# Nanobody variants against a DUF2922 protein

A loop phenylalanine, contacted by several side chains of the starting nanobody at once, marked this site on the DUF2922 domain-containing protein from Lactobacillales. All structures and changes in binding were computed, and none was measured at the bench.

Target sequence: MRVLCLIEKVEGNQITLYNPETQNNITLSVPDDEIDIYESALKEAEDESLFVDGFNEPAFALVYYDTETENISFEGE

Starting nanobody (VHH): QLQLVESGGGLVQAGGSMRLSCAASRNINNDVVGWHRQAPGKQRELVAKMFGWVSKYADSVKGRFTISRDNTKNTVYLQMNSLKVEDTAVYYCAAHDYGTNEEYWGQGTQVTVSS

In silico complex, binder last:
Amino acid sequence: MRVLCLIEKVEGNQITLYNPETQNNITLSVPDDEIDIYESALKEAEDESLFVDGFNEPAFALVYYDTETENISFEGE
Amino acid sequence: QLQLVESGGGLVQAGGSMRLSCAASRNINNDVVGWHRQAPGKQRELVAKMFGWVSKYADSVKGRFTISRDNTKNTVYLQMNSLKVEDTAVYYCAAHDYGTNEEYWGQGTQVTVSS
């Protein structure tokens, strides 16, 4: 089952996701070559100077989390 | 499809408070929902947005405005306190459906803050 989650933080090779359906955080280890992608998404969402025109800009770093496989994806499918 | 209908706008004195409502025609639990505003002659700007129970605010409204939601009513609110003349604008409700990548906007409600 895929759940849209918020990236709360990235520390080393670990990512913390907020799951709005359970209202809980989960922490996962991610491959080293994916860390920069998640860090960039979180930084862009936290840096409000990146807003242009105020909408369609990511304000939350969101990913899909598969609760069965523990895979993370930026695309819904 | 999703329809969004704002209400609650009007005239208020500086220093006053006002609460805006945005009624959605379907469940918006998995949407990024929020409020934008547009003053005359200016570009539309983000005011506040939320996903789940996590919210973010423009610097100009932090500490004065609060976004909230009632999922049983499919409704999003903007509580505006300590209003300033600079808050005068048309306020729009918006929702972004991340699954379809579709955006929906309300018609807007005018907020006028007089000194």

Numbering runs sequentially along each chain, without an antibody scheme. The phenylalanine was target F60, surrounded by binder V32 from CDR1 and K49, F51, V54 and K56 from CDR2. Binder F51 and CDR3's Y98 both lay against the target's strand leucines L4 and L62. Each variant carried mutations in the template, meaning the best binder design up to that point.

## 1. V32→G and V54→W

The V32→G and V54→W variant came out behind the starting design in the prediction. Both valines had rested on target F60, and V54 also met target L6 and Y18. The variant could not be placed reliably. Glycine may have left a gap, or tryptophan may have crowded the site.

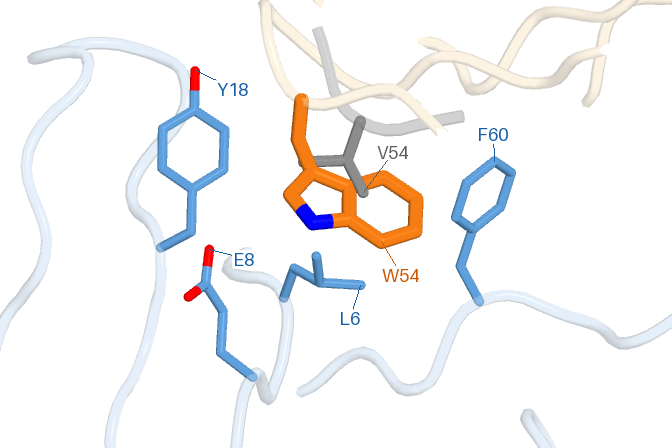
V54→W near target L6, Y18 and F60, with the old side chain gray, the new one orange and target residues blue. Here and below, any dashes link polar atoms that lie close in one sampled model; some don't hold up in repeat predictions, and the text doesn't count them.

## 2. N30→Y and F51→A

Together, N30→Y and F51→A were predicted to impair binding. N30 in CDR1 had only grazed target L4 and E21, whereas binder F51 covered a largely hydrophobic patch of target L4, C5, L6, P20, F60 and L62. Losing that ring was the likelier cause, although the mutations were not separated and no dependable pose emerged.

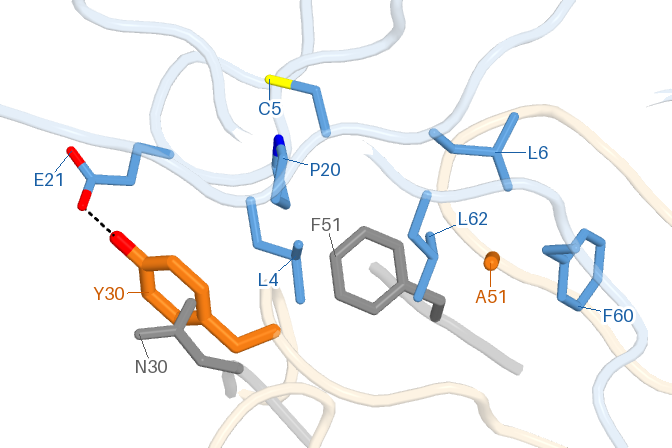
F51→A and N30→Y with target L4, L6, P20, E21, F60 and L62.

## 3. F51→V and S55→H

With F51→V and S55→H, the nanobody was expected to be a weaker binder. Its placement was uncertain. Since S55 in CDR2 had made no lasting contact, suspicion again fell on binder position 51: valine is hydrophobic, but probably too short to span the target's leucines and F60.

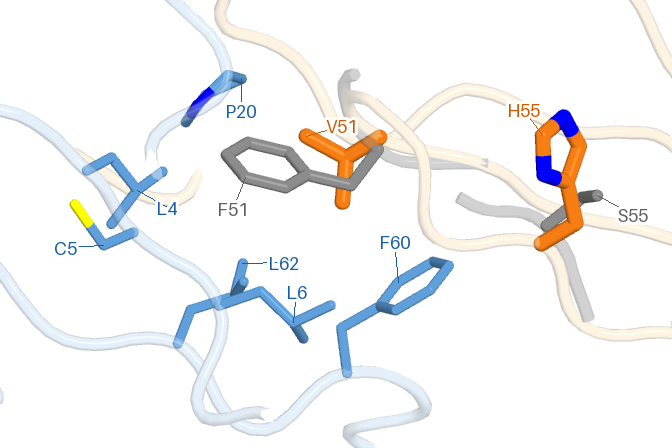
F51→V and S55→H, laid onto the template's pose, near target L4, L6, F60 and L62.

## 4. G52→P and Y98→F

The modelled interface deteriorated with G52→P and Y98→F. Binder G52 had brushed target Y18 and P20, while Y98 lay on target L4 and L62. Proline could have strained CDR2, or the tyrosine hydroxyl could have mattered. Without a trustworthy pose, the contacts could not settle it.

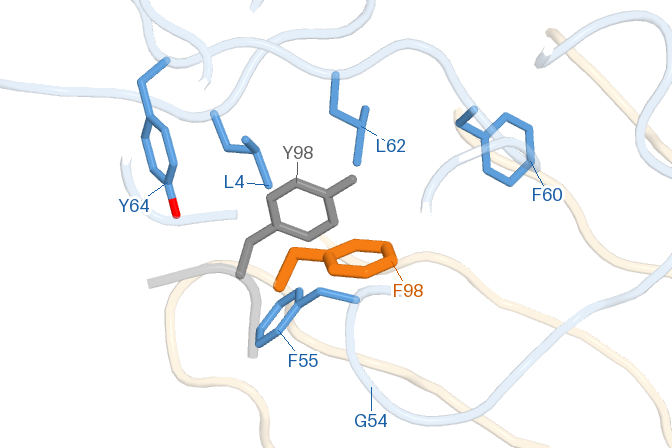
Y98→F among target L4, F55, F60, L62 and Y64.

## 5. G52→A and G99→Y

The G52→A and G99→Y variant came out ahead in the prediction and became the template. A52 settled against target Y18. In CDR3, where glycine had hardly reached target Y64, Y99 lay against target V3 and hydrogen-bonded to the backbone of L4. Either addition may have filled unused space.

The pose also shifted. Binder N30 met target E21, binder W53 moved from target Q23 to L6 and E8, and binder V54 left target Y18.

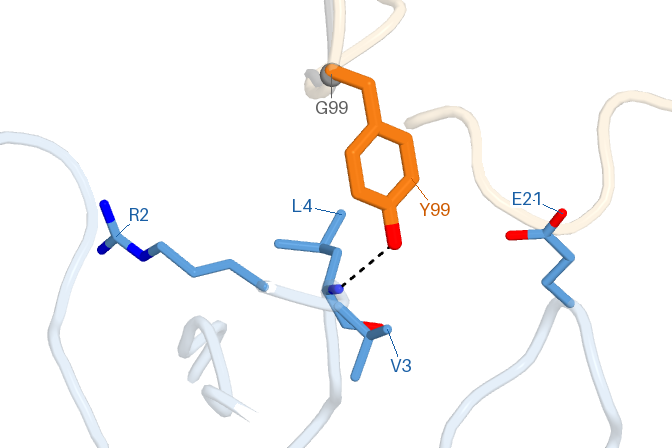
G99→Y near target R2, V3, L4 and E21, with the old binder laid onto the new pose.

## 6. A52→R and K56→V

Combining A52→R with K56→V was predicted to impair binding severely, and left no reliable pose. Binder K56 had hydrogen-bonded to the backbone of target A45 and A59 and leaned on F60. Valine lacks both its reach and its polar tip, while arginine may have been too large for alanine's place beside target Y18.

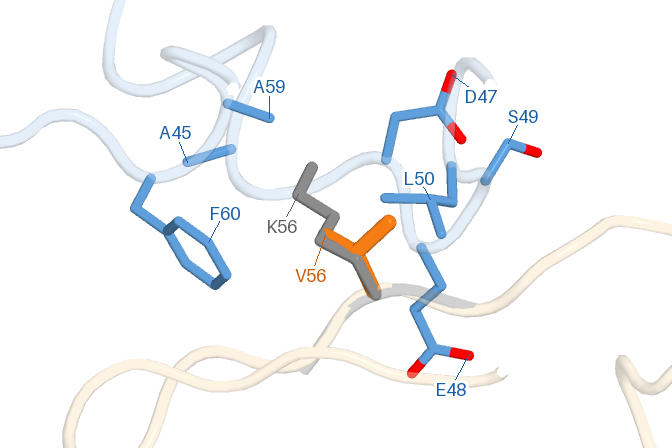
K56→V, laid onto the template's pose, near target A45, E48, A59 and F60.

## 7. M50→L and Y98→N

M50→L with Y98→N fell far behind the template in the prediction. M50 in CDR2 had only skimmed target F60, but Y98 had covered target L4 and L62, its backbone hydrogen-bonding to Y64. Small, polar asparagine would probably cover those leucines poorly, though the variant's arrangement was unresolved.

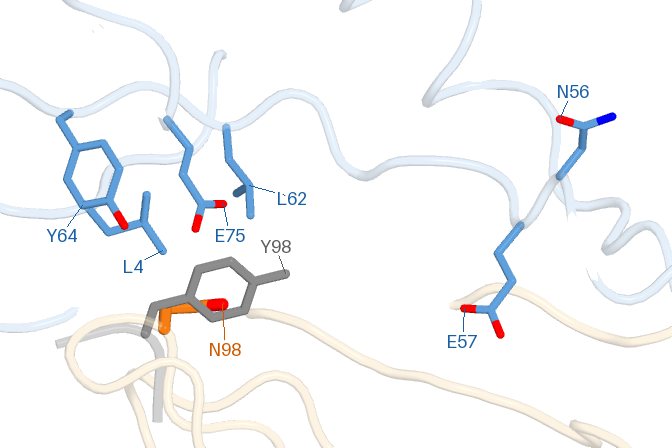
Y98→N with target L4, N56, L62 and Y64.

## 8. Y98→W and Y99→V

A weaker binder was expected from Y98→W and Y99→V. In a shifted pose, W98 kept target L4 and the backbone bond to Y64, but leaned on Y64 in place of L62. V99 lost the contacts with target V3 and L4 and scarcely reached R2 and Y64. A new contact between binder K56 and target F51 apparently did not compensate.

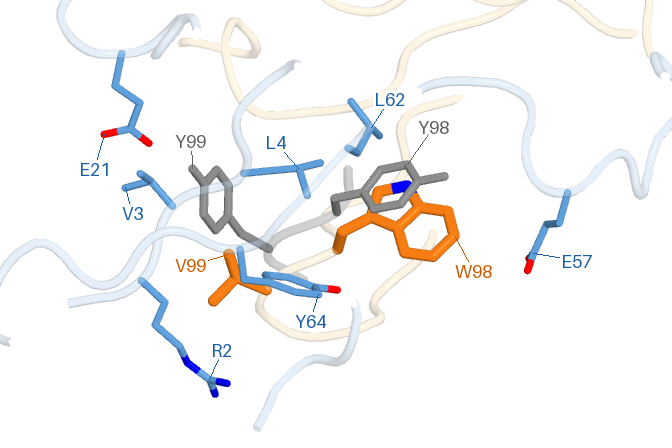
Y98→W and Y99→V beside target R2, V3, L4, L62 and Y64.

## 9. Y99→R

On its own, Y99→R made the modelled interface deteriorate. Arginine formed a salt bridge with target E21 but gave up target V3 and the bond to the L4 backbone, and binder Y98 slipped off target L62. The charge pair seemed worth less than tyrosine's fit along the strand.

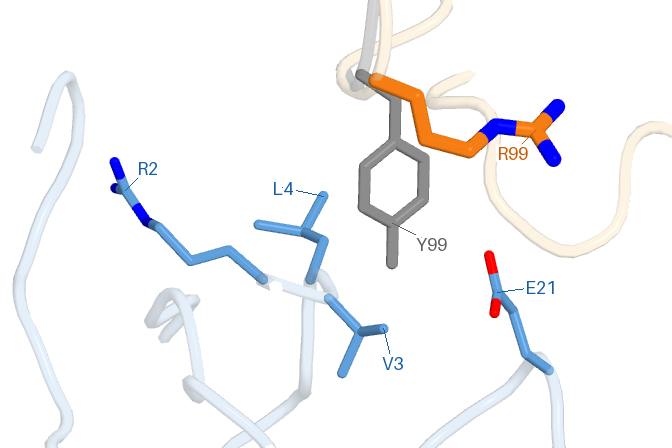
Y99→R near target R2, V3, L4 and E21.

## 10. W53→R and K56→Y

The pair W53→R and K56→Y was predicted to impair binding. R53 kept target Y18 and lost L6, forming a salt bridge with E8 and a hydrogen bond to N25. Y56 preserved the bonds to the backbone of target A45 and A59 and rested on P58, A59 and F60. These plausible contacts did not readily explain the decline.

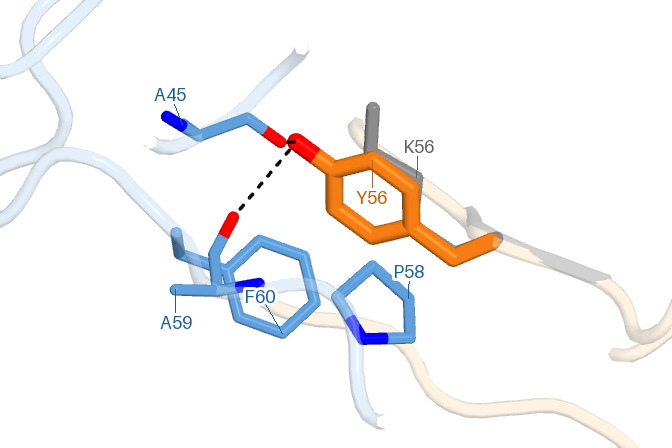
K56→Y with target A45, P58, A59 and F60, the old binder laid onto the new pose.

## 11. S55→W and N101→G

The prediction put S55→W with N101→G behind the template. Neither original residue had held a steady contact. W55 merely grazed target F60, and G101 in CDR3 remained unengaged, so the contacts left this result unexplained.

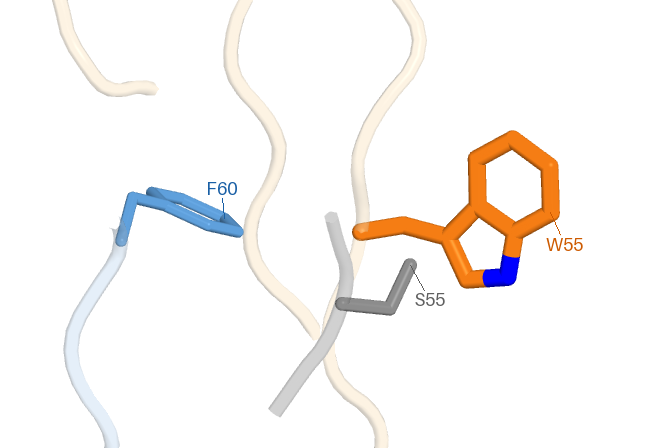
S55→W beside target F60.

## 12. V54→I and K56→N

The V54→I and K56→N variant was expected to be a much weaker binder. It had no dependable placement. Isoleucine may have overfilled valine's space against target L6 and F60, or asparagine may have been too short to reach the backbone of target A45 and A59.

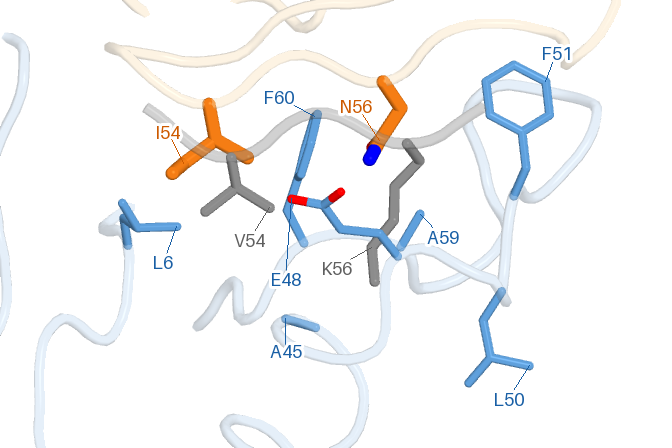
K56→N and V54→I near target L6, A45, A59 and F60.

## 13. N30→S

The single mutation N30→S was predicted to improve binding and was carried forward. Asparagine had simply rested against target E21. Serine kept that contact and added a hydrogen bond, perhaps because its short side chain put a hydroxyl at a suitable distance from the carboxylate.

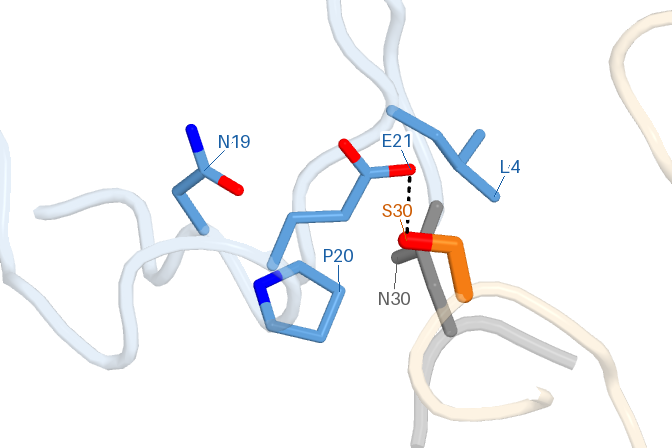
N30→S with target L4, N19, P20 and E21.

## 14. W53→R and H96→Y

W53→R with H96→Y came out about level in the prediction, and the template was retained. R53 again exchanged target L6 for polar bonds to E8 and N25 while keeping Y18. In CDR3, Y96 reached target F55 where histidine had held no steady contact, but Y99 lost target V3. Gains and losses may have cancelled.

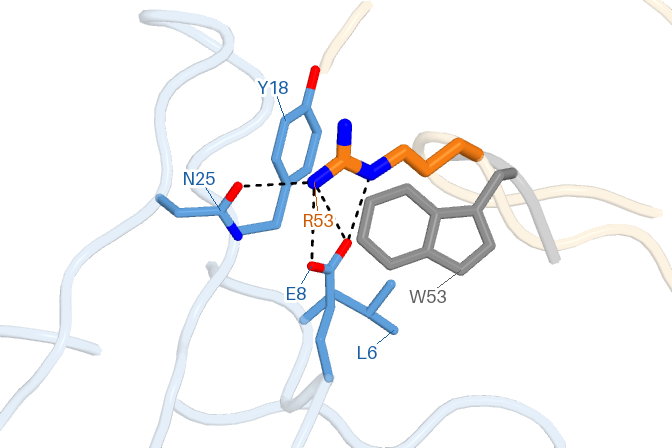
W53→R among target L6, E8, Y18 and N25.

## 15. V32→A and S55→A

The modelled interface improved with V32→A and S55→A, and both entered the template. Binder position 32 switched from target F60 to F55, while A55, like the serine, had no lasting contact. Binder K49 gained target F51 and F55, binder E103 gained target F55, and binder K56 left target F60. A smaller residue at 32 may have made room for target F55, but neither mutation was tested alone.

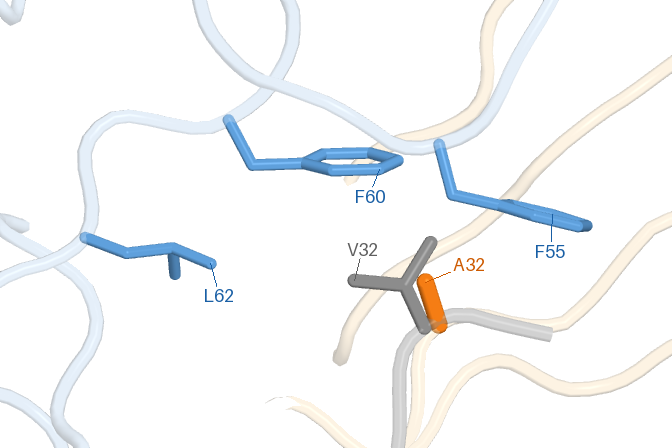
V32→A near target F55, F60 and L62.

## 16. Y99→L

With Y99→L, a weaker binder was expected. Tyrosine had touched target V3, L4 and Y64 and hydrogen-bonded to the L4 backbone, whereas leucine retained only Y64. Taken with the valine and arginine variants, this suggested that the position benefited from a long, flat side chain with a polar tip.

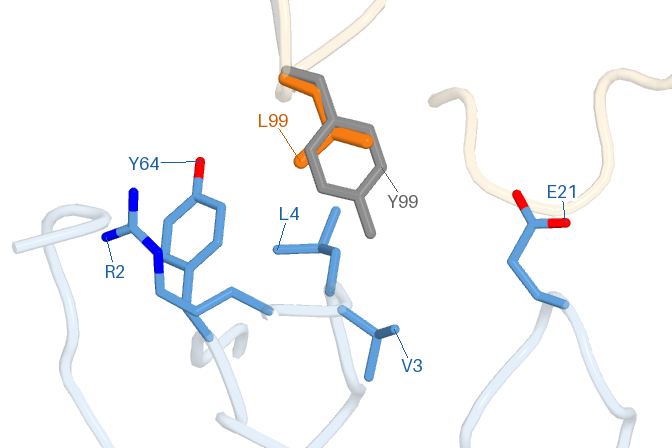
Y99→L beside target V3, L4 and Y64.

## 17. M50→F and Y57→M

The modelled interface deteriorated sharply with M50→F and Y57→M. Binder position 50 still only skimmed target F60, and position 57 lost a faint contact with target F51. The pose shifted, separating binder A32 from target F55, binder L46 from target D53 and binder K49 from target F51, although W53 gained a hydrogen bond to target E8. The original residues may have mattered indirectly, by supporting the shape of CDR2.

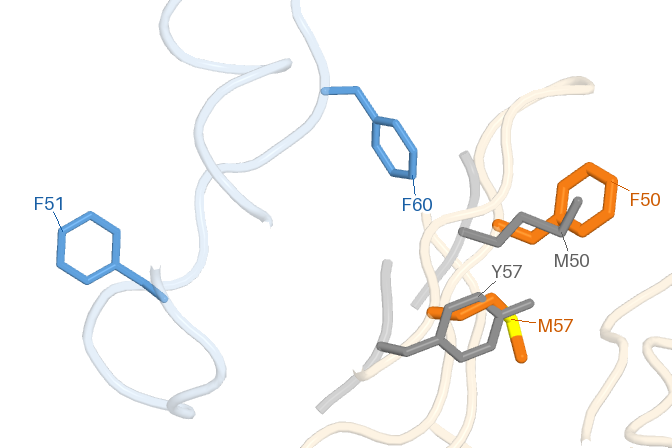
M50→F and Y57→M with target F51 and F60.

## The best design

Variant 15 was the best overall, far ahead of the start in the prediction. It carried N30→S, V32→A, G52→A, S55→A and G99→Y, and its interface was modelled with confidence.

Final sequence: QLQLVESGGGLVQAGGSMRLSCAASRNINSDAVGWHRQAPGKQRELVAKMFAWVAKYADSVKGRFTISRDNTKNTVYLQMNSLKVEDTAVYYCAAHDYYTNEEYWGQGTQVTVSS

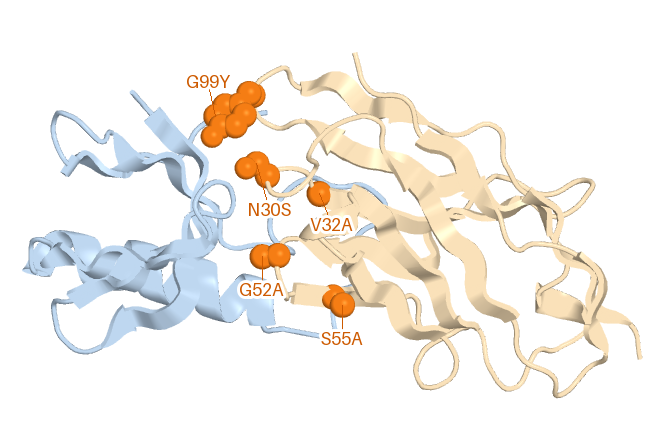
The final complex, with the target pale blue, the binder pale orange and side chains that differ from the start as orange spheres.

## What this target wants from a binder

The predictions favored aromatic cover for the target's hydrophobic strands. Binder F51 spanned target L4, L6 and L62 along with the loop residues P20 and F60, and binder Y98 shared L4 and L62. Binder Y99 had the most direct support, since both single replacements lost its bond to the target's L4 backbone and fell behind.

Around this core, the predictions favored small binder residues: serine at 30 to hydrogen-bond with target E21, alanine at 52 against target Y18, and valine at 54 against target L6 and F60. Alanine at 32 joined binder H36, K49, A94, H96 and E103 around target F55. Of the small residues, only the serine was isolated by a single mutation.

Longer side chains completed the interface. Binder K49 hydrogen-bonded to the backbone of target V52 and G54, binder K56 to that of target A45, and binder W53 lay across target L6, E8 and Y18.

The predictions argued against trading aromatic contacts for salt bridges, which brought no net gain in variants at binder positions 53 and 99. With less certainty, because the mutations came in pairs, they also disfavored shortening binder F51, K56 or Y98, placing proline or arginine at 52, enlarging V54, and replacing M50 and Y57 together.